# Reading a nanobody interface, one change at a time

Target, a DUF559 domain-containing protein from Caulobacter sp. NIBR1757 (possibly one domain of it): MSPPEVLLWSRLKRLRAQGFHFRRQTPFRGYYLDFVCFSRRLVVEVDGGQHAEDEAARHDAVRDAVLRREGFQVLRFWAGTVMGQPSEVMDAIADALARRPALRAPP

Binder, a 114-residue nanobody, as it stands at the start: QVQLVETGGGLVQPGGSLRLSCTASGFTFRVVYMTWYRQAPGKQRELVAVINSDGSRTNYTDSVRGRFTISRDNTKNMVYLQMNSLKPEDTAVYYCNVDSYDSWGQGTQVTVSS

A model of the two together, with the target as the first chain:
């Protein structure tokens, strides 16, 4: 994992105490997700700036469309913001978790 | 509650310019990517421009590259689209979008007369 992903993971693990279980580097529908909370169908992606580039933007759009069809929300944060303002990134993640319904428990 | 309000649309002659504004509230604006989309009558909504959280990275669909500029002001929670050298093909409703929340404004009409 990159430094911003390590930082974010250390913060996301603490959400387990509140009932939010994130997985990292998780295969799903032919993609690898940086972080995912399945019970809230929330994906968190750390982007090194590639999302604003032509080829990476097209790939991300296709991937995000697949995830959204499955009912997932995708939060994408630029790596510079994760490193520079991690508390605000965590606030955005917590806010998204609070807004999303708890969908069926896993089997 | 996430809210996005677009302003700045209007009627303009070919070759003219407009600046669209979007005011955002209800989320941590300065940590998210922001996008502009447009939808012409009878067509699917298409991406126009994207900007990262601090404005250091931008991209555009090919048909507007070199003519449109996306920017943002994180102190005012605003994103802008400067549209220059407008063409009749740019006629559409323009929407501000925060992709991470799949949230849209009501849109603002841009009409470029031929």
């Amino acid at each position: 994992m990159s430094p911003p992903e390590v930082l974010l993971w250390s913060r996301l693990k603490r959400l387990r105490a509140q009932g939010f279980h994130f997985r990292r580097q998780t295969p799903f529908r032919g993609y690898y997700l940086d972080f995912v909370c399945f019970s809230r169908r929330l994906v968190v992606e750390v982007d090194g700036g590639q999302h604003a580039e032509d080829e990476a933007a097209r790939h991300d759009a296709v991937r995000d469309a697949v995830l959204r069809r499955e009912g997932f929300q995708v939060l994408r944060f630029w790596a510079g913001t994760v490193m520079g303002q991690p508390s605000e990134v965590m606030d955005a993640i917590a806010d998204a978790l609070a807004r999303r319904p708890a969908l069926r428990a896993p089997p | 509650q996430v809210q996005l309000v677009e302003t700045g649309g209007g009627l303009v002659q070919p070759g003219g310019s407009l600046r669209l504004s979007c005011t955002a509230s209800g989320f941590t604006f300065r940590v998210v990517y922001m996008t502009w989309y447009r939808q012409a009558p009878g067509k699917q909504r298409e991406l126009v421009a994207v900007i990262n959280s601090d404005g250091s990275r931008t991209n555009y669909t090919d048909s507007v590259r070199g003519r449109f500029t996306i920017s943002r002001d994180n102190t005012k929670n605003m994103v802008y689209l400067q549209m220059n050298s407008l063409k009749p093909e740019d006629t559409a409703v323009y929407y501000c979008n925060v992709d991470s929340y799949d949230s849209w404004g009501q849109g603002t009409q841009v009409t470029v007369s031929s």

Residues are numbered sequentially along each chain, so the nanobody numbers follow no antibody scheme. Every structure and every effect on binding described here comes from a prediction model, not from a laboratory measurement.

Where does the nanobody sit? The modelled site on the target combines strands, including D47 and the run Q73 to W78, with helices that contribute H51, A52, D54, R68, E88, A96 and R99. It offers an aromatic surface at W78, a greasy one at L75 and F77, and charges of both signs.

All three binder loops take part. In CDR1, Y33 hydrogen-bonds to the target's D47 and packs against D47, H51, R76 and W78, while R30 forms a salt bridge with E88. In CDR2, V50 and N59 meet A52, S53 hydrogen-bonds to T81, and R57 lies against G49. In CDR3, S100 hydrogen-bonds to Q73 through its backbone and to the backbone of R76 through its side chain. D99 also makes a backbone hydrogen bond to R68, but its negative charge lies close to the target's D64.

## D54N/R57L

What happens when two charged CDR2 residues become uncharged, D54 as asparagine and R57 as leucine? The double mutant scores above the starting design and becomes the running best. D54 has only slight contact with the target's W78, whereas N54 packs against it. R57 lies on G49; L57 keeps that contact and adds W78. Uncharged side chains probably suit the aromatic face of W78 better, though the pair cannot show which change matters more.

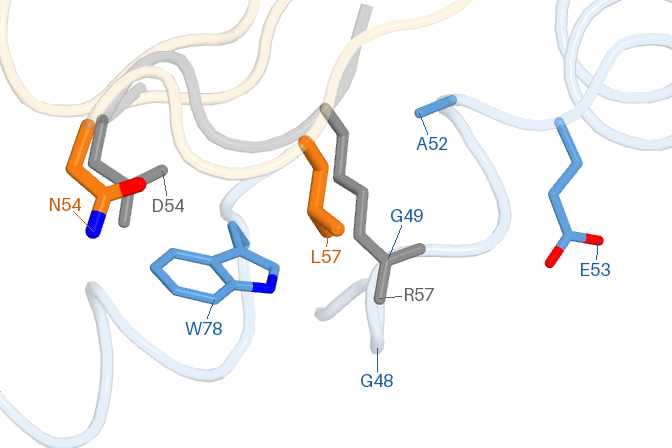
Close-up of D54N/R57L, with the old side chains in gray, the new ones in orange and target residues G48, G49, A52, E53 and W78 in blue. Dashes in these pictures mark polar contacts in a single prediction; the discussion ignores those that don't recur across predictions.

## D99P

D99 sits in CDR3, near target residues of both charges. What does proline do there? It is predicted to improve binding, and P99 joins the running best. In the running best, D99 has salt bridges to R68 and R76 as well as its backbone hydrogen bond to R68, yet it also sits near the like-charged D64. P99 makes only light contact with R68 and V74. Removing the repulsion from D64 may outweigh the lost attractions.

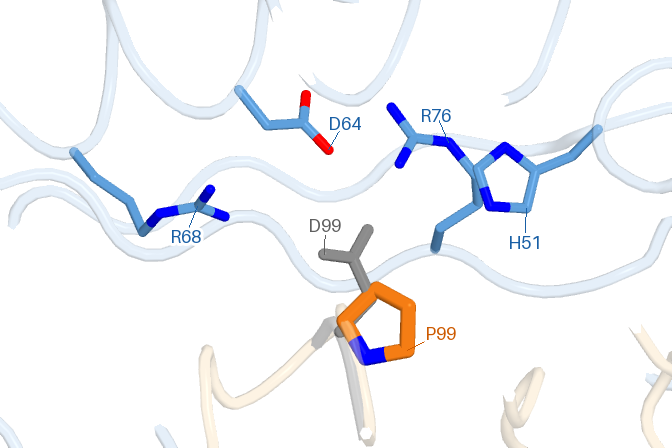
Close-up of D99P, with target residues H51, D64, R68 and R76.

## S100I

Next along CDR3 is S100, a small polar residue. Can a greasy, branched isoleucine take its place? The mutant scores far below the running best, which stays as it was. S100 hydrogen-bonds to Q73 and to the backbone of R76, and packs on L75. The model cannot place I100 with confidence, so no contact can be credited to it. Isoleucine is bulkier and its side chain cannot hydrogen-bond, a likely handicap here.

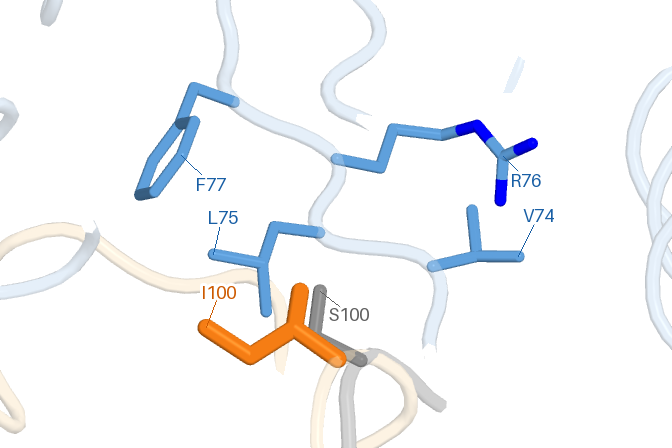
Close-up of S100I, with target residues V74, L75, R76 and F77.

## L57N

Back in CDR2, does position 57 need its new leucine, or will a polar asparagine do? The mutant scores level with the running best, and L57 is kept. L57 packs on G49 and W78; N57 only grazes G49, A52 and W78. Such a small effect suggests that the leucine's contacts contribute little on their own.

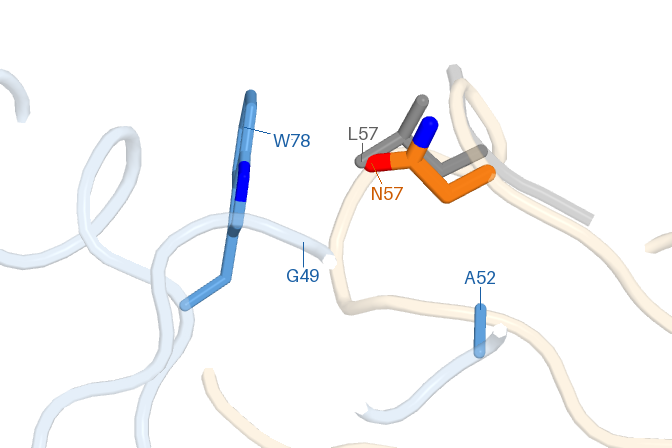
Close-up of L57N, with target residues G49, A52 and W78.

## S100H/D102E

What if S100 becomes histidine while D102, also in CDR3, becomes the longer acid glutamate? The double mutant is predicted to destabilize the complex strongly, so neither change is carried forward. On paper, little is missing: H100 keeps both hydrogen bonds and touches R76 and F77 as well as L75, and E102 keeps D102's salt bridge with R68. The neighboring Y101, however, loses its packing on L75. The added bulk may disturb the loop, but the two changes cannot be separated.

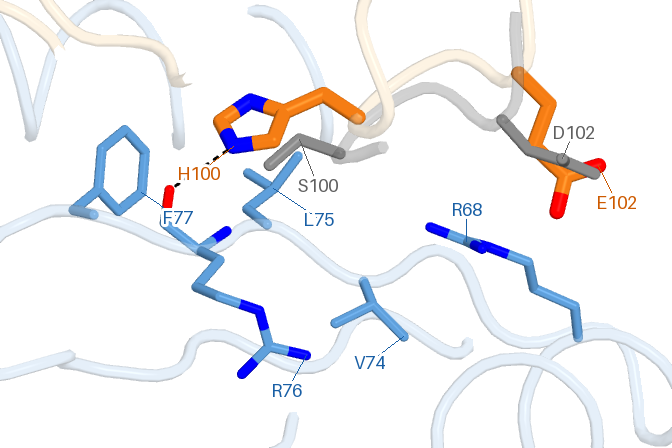
Close-up of S100H/D102E, with target residues R68, V74, L75, R76 and F77.

## D102G

What does D102 contribute by itself? Replace it with glycine, which has no side chain to offer, and the mutant scores below the running best, so D102 stays. D102 packs on the target's R68 and forms a salt bridge with it, while G102 hardly meets that residue. The loss of a negative charge opposite a positive one is a plausible reason.

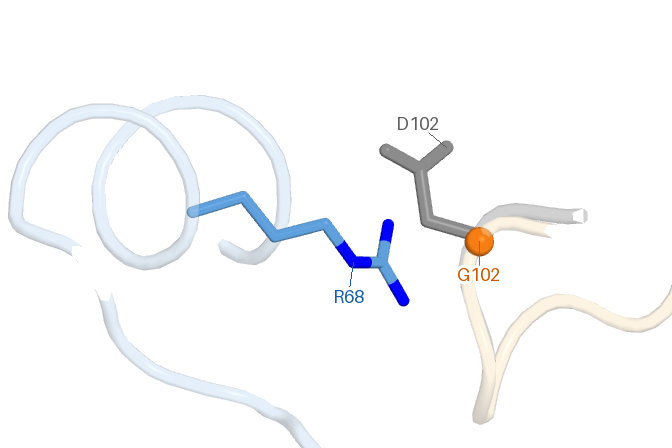
Close-up of D102G, with target residue R68.

## Y33N/N54P

Now pair a CDR1 change with a CDR2 change: Y33 to asparagine, N54 to proline. Does the site accept them? This mutant is predicted to impair binding severely, and the running best is unchanged. N33 keeps the hydrogen bond to D47 but loses the packing on D47, H51, R76 and W78. P54 still packs on W78. The missing aromatic surface at position 33 is the more visible loss, though the pair leaves the blame unassigned.

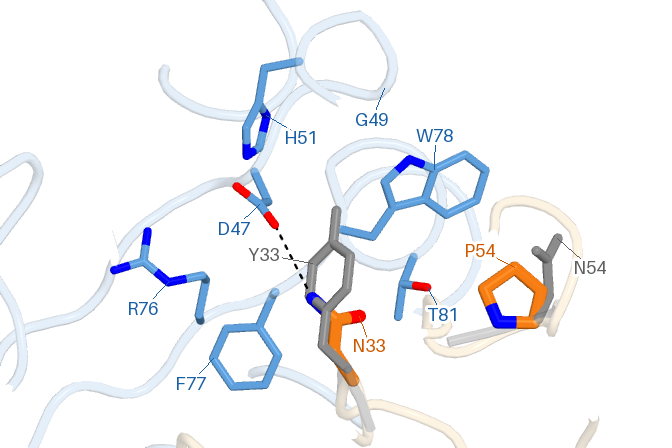
Close-up of Y33N/N54P, with target residues D47, G49, H51, R76, F77, W78 and T81.

## Y33E

What if position 33 changes alone, this time to glutamate? The mutant scores far below the running best, and Y33 is retained. Gone are the tyrosine's hydrogen bond to D47 and its broad packing. In their place, E33 brings a negative charge close to the target's own negative D47. Repulsion, together with the lost aromatic ring, probably explains the drop.

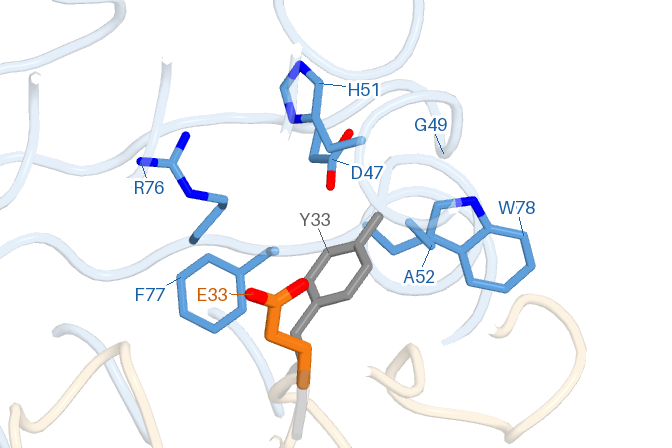
Close-up of Y33E, with target residues D47, G49, H51, A52, R76, F77 and W78.

## G26D/Y101R

Can charge help at two distant points, with G26 in CDR1 becoming aspartate and Y101 in CDR3 becoming arginine? The double mutant is predicted to destabilize the complex by a wide margin, and both original residues remain. G26 makes a backbone hydrogen bond to R99, and Y101 packs on L75. Neither replacement is placed with confidence, so the contacts cannot say why the mutant fails or which change weighs more.

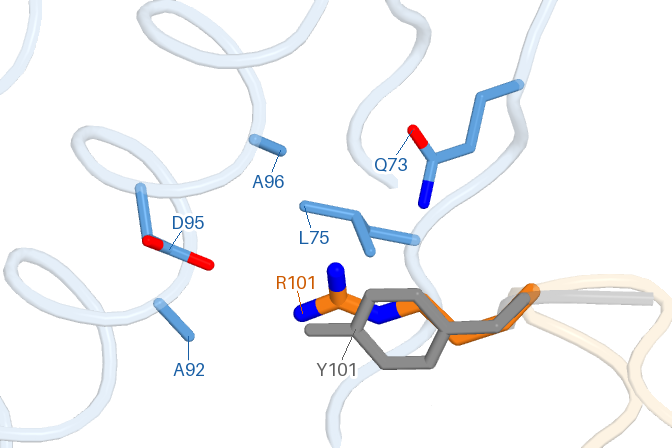
Close-up of Y101R, laid onto the earlier design's pose, with target residues Q73, L75, A92, D95 and A96.

## Y33S/V50L

Would a small hydroxyl serve at position 33 if V50, in CDR2, grew to leucine? The pair scores far below the running best, so neither is adopted. S33 hydrogen-bonds to W78 but has none of the tyrosine's packing, and the hydrogen bond to D47 is lost. L50 trades V50's packing on A52 for a faint touch on W78. Serine is too small to replace an aromatic ring, which may explain part of the loss; the share due to V50L is unknown.

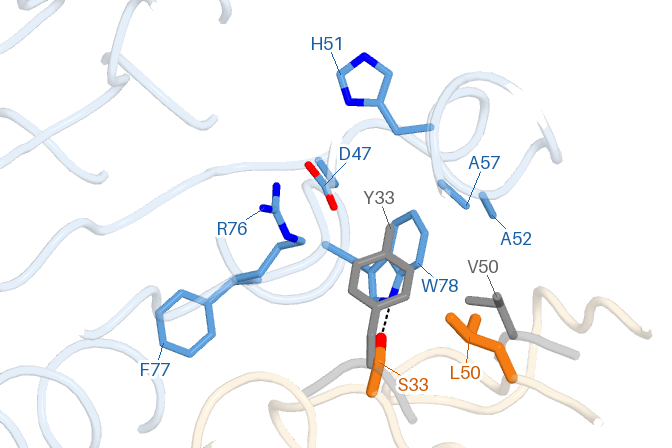
Close-up of Y33S/V50L, with target residues D47, H51, A52, A57, R76, F77 and W78.

## N52S/N54I

Two CDR2 asparagines, N52 and N54, both pack on W78. What if they become serine and isoleucine? Predicted binding is greatly impaired, and the asparagines stay. Neither S52 nor I54 has a confident position in the model, so the packing on W78 can no longer be relied on. Which change does the damage remains open.

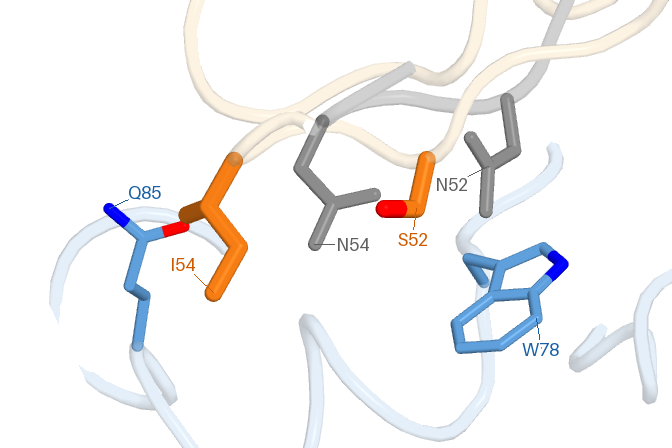
Close-up of N52S/N54I, with target residues W78 and Q85.

## Y101F

How much does the hydroxyl of Y101 in CDR3 matter? Phenylalanine removes it and leaves the ring, and the mutant scores below the running best, which keeps its tyrosine. Both side chains pack on L75, so the listed contact does not explain the loss. The missing polar group is one possible cause.

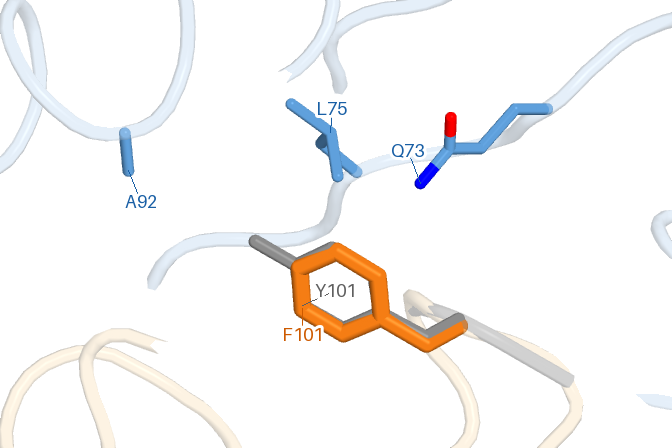
Close-up of Y101F, with target residues Q73, L75 and A92.

## D102T

If glycine is too little at position 102, is threonine enough? No: this mutant scores far below the running best, and D102 holds its place. T102 still packs on R68 but, being uncharged, cannot form the salt bridge. That fits the glycine result in direction, although the contacts do not explain why threonine fares worse than glycine.

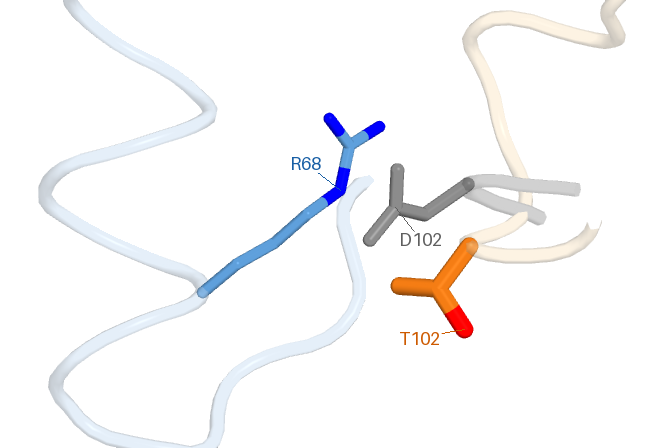
Close-up of D102T, with target residue R68.

## N52V

What does N52 do when it is changed alone, to a valine of similar size but no polarity? The mutant is predicted to destabilize the complex strongly, and N52 stays. V52 packs on W78 just as N52 does, so the contact itself explains nothing. Losing the polar amide may be what hurts.

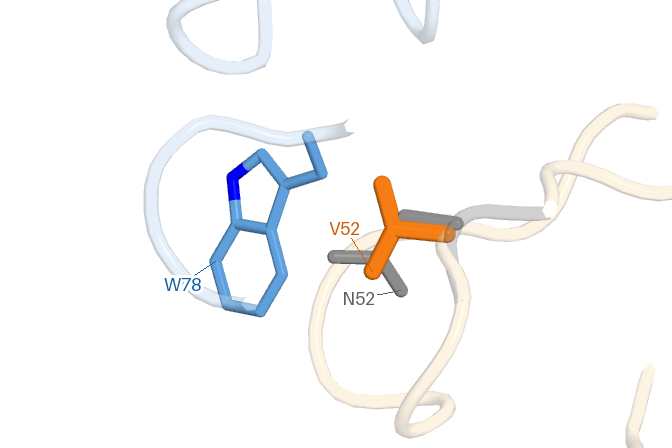
Close-up of N52V, with target residue W78.

## L57F

Would a larger, aromatic side chain make more of position 57? Phenylalanine is predicted to impair binding, and L57 remains in the running best. L57 packs on G49 and W78; F57 packs on A52 instead. The ring's size may force this shift, at the cost of the earlier contacts.

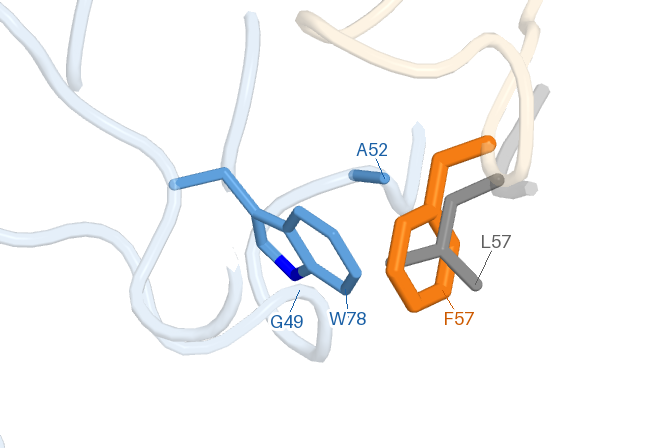
Close-up of L57F, with target residues G49, A52 and W78.

## T58R

Next door, T58 has no steady contact with the target. Can a long, positively charged arginine find one? The mutant is predicted to leave binding essentially unchanged, so T58 is kept. R58 manages only a glancing touch on A52, and its charge finds no listed partner.

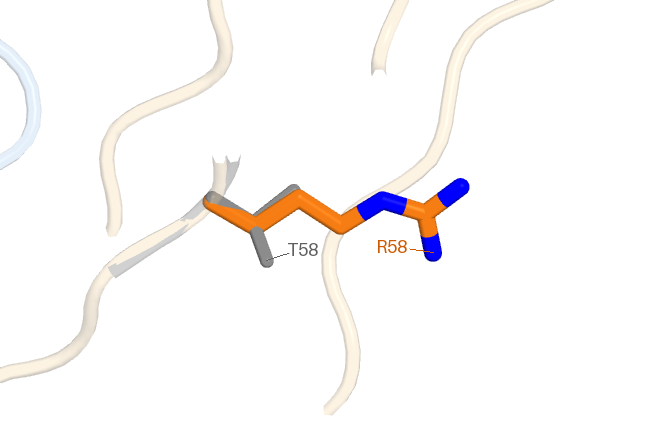
Close-up of T58R, where no target residue is close enough to be drawn.

## Y101W

Return to position 101 with the largest aromatic side chain, tryptophan. What does it do? It is predicted to stabilize the complex, and W101 enters the running best. Y101 packs on L75, whereas W101 packs on Q73, A96 and R99. Tryptophan also lacks the tyrosine's hydroxyl, but its broader ring system, with a polar NH, may more than compensate.

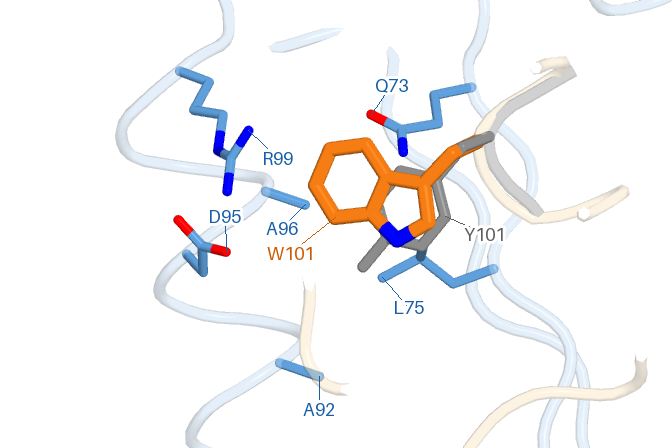
Close-up of Y101W, with target residues Q73, L75, A92, D95, A96 and R99.

## R30H

Does R30, in CDR1, need its full positive charge beside the target's E88? With histidine there, the mutant scores about level with the running best, and R30 is retained. H30 still packs on E88 but loses the salt bridge, which suggests that this charge pair adds little to the prediction.

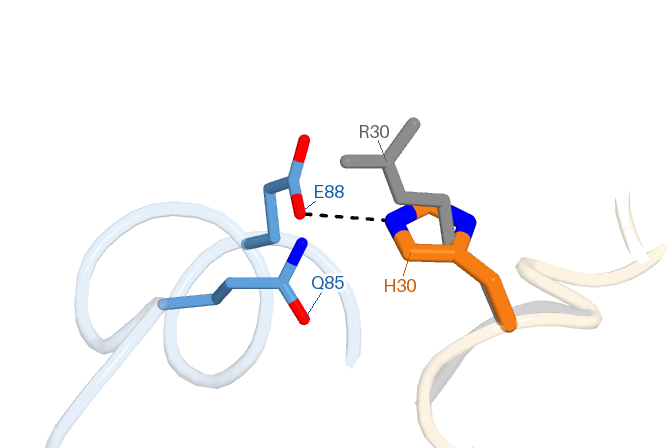
Close-up of R30H, with target residues Q85 and E88.

## The design that emerges

The overall best carries D54N, R57L, D99P and Y101W, and scores far above the starting design: QVQLVETGGGLVQPGGSLRLSCTASGFTFRVVYMTWYRQAPGKQRELVAVINSNGSLTNYTDSVRGRFTISRDNTKNMVYLQMNSLKPEDTAVYYCNVPSWDSWGQGTQVTVSS

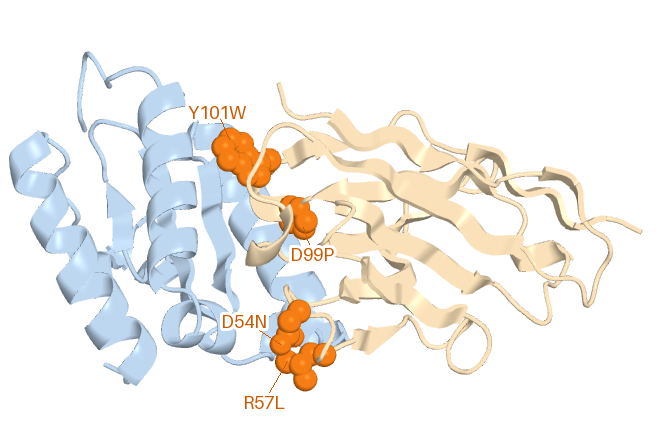
The whole final complex, with the target in pale blue, the binder in pale orange and the side chains that differ from the start as orange spheres.

## What this target wants from a binder

Which positions carry the interface? The predictions favor a tyrosine at 33, whose ring spans D47, H51, R76 and W78. Glutamate alone fails badly there, and asparagine and serine fail in company with other changes. They also favor asparagine at 52, since valine is costly even while touching W78.

In CDR3, position 101 favors a broad aromatic with some polar character: tryptophan over tyrosine, and tyrosine over phenylalanine. Position 102 favors aspartate facing R68; glycine and threonine both lose ground, while glutamate is tested only beside S100H. Position 100 favors small, polar serine. Isoleucine is clearly poor there, and histidine is doubtful because it, too, is tested only in a pair. At 99, uncharged proline is favored over an aspartate close to D64.

Where is there freedom? Position 57 accepts leucine or asparagine but not phenylalanine without loss, and positions 30 and 58 tolerate the single changes tried. Asparagine at 54 belongs to a favorable pair, so its own share is unknown.

What should a designer avoid? The predictions advise against negative charge near D47 or D64, against giving up the aromatic ring at 33, and against judging a change by its contacts alone: V52 and F101 keep theirs and still score lower.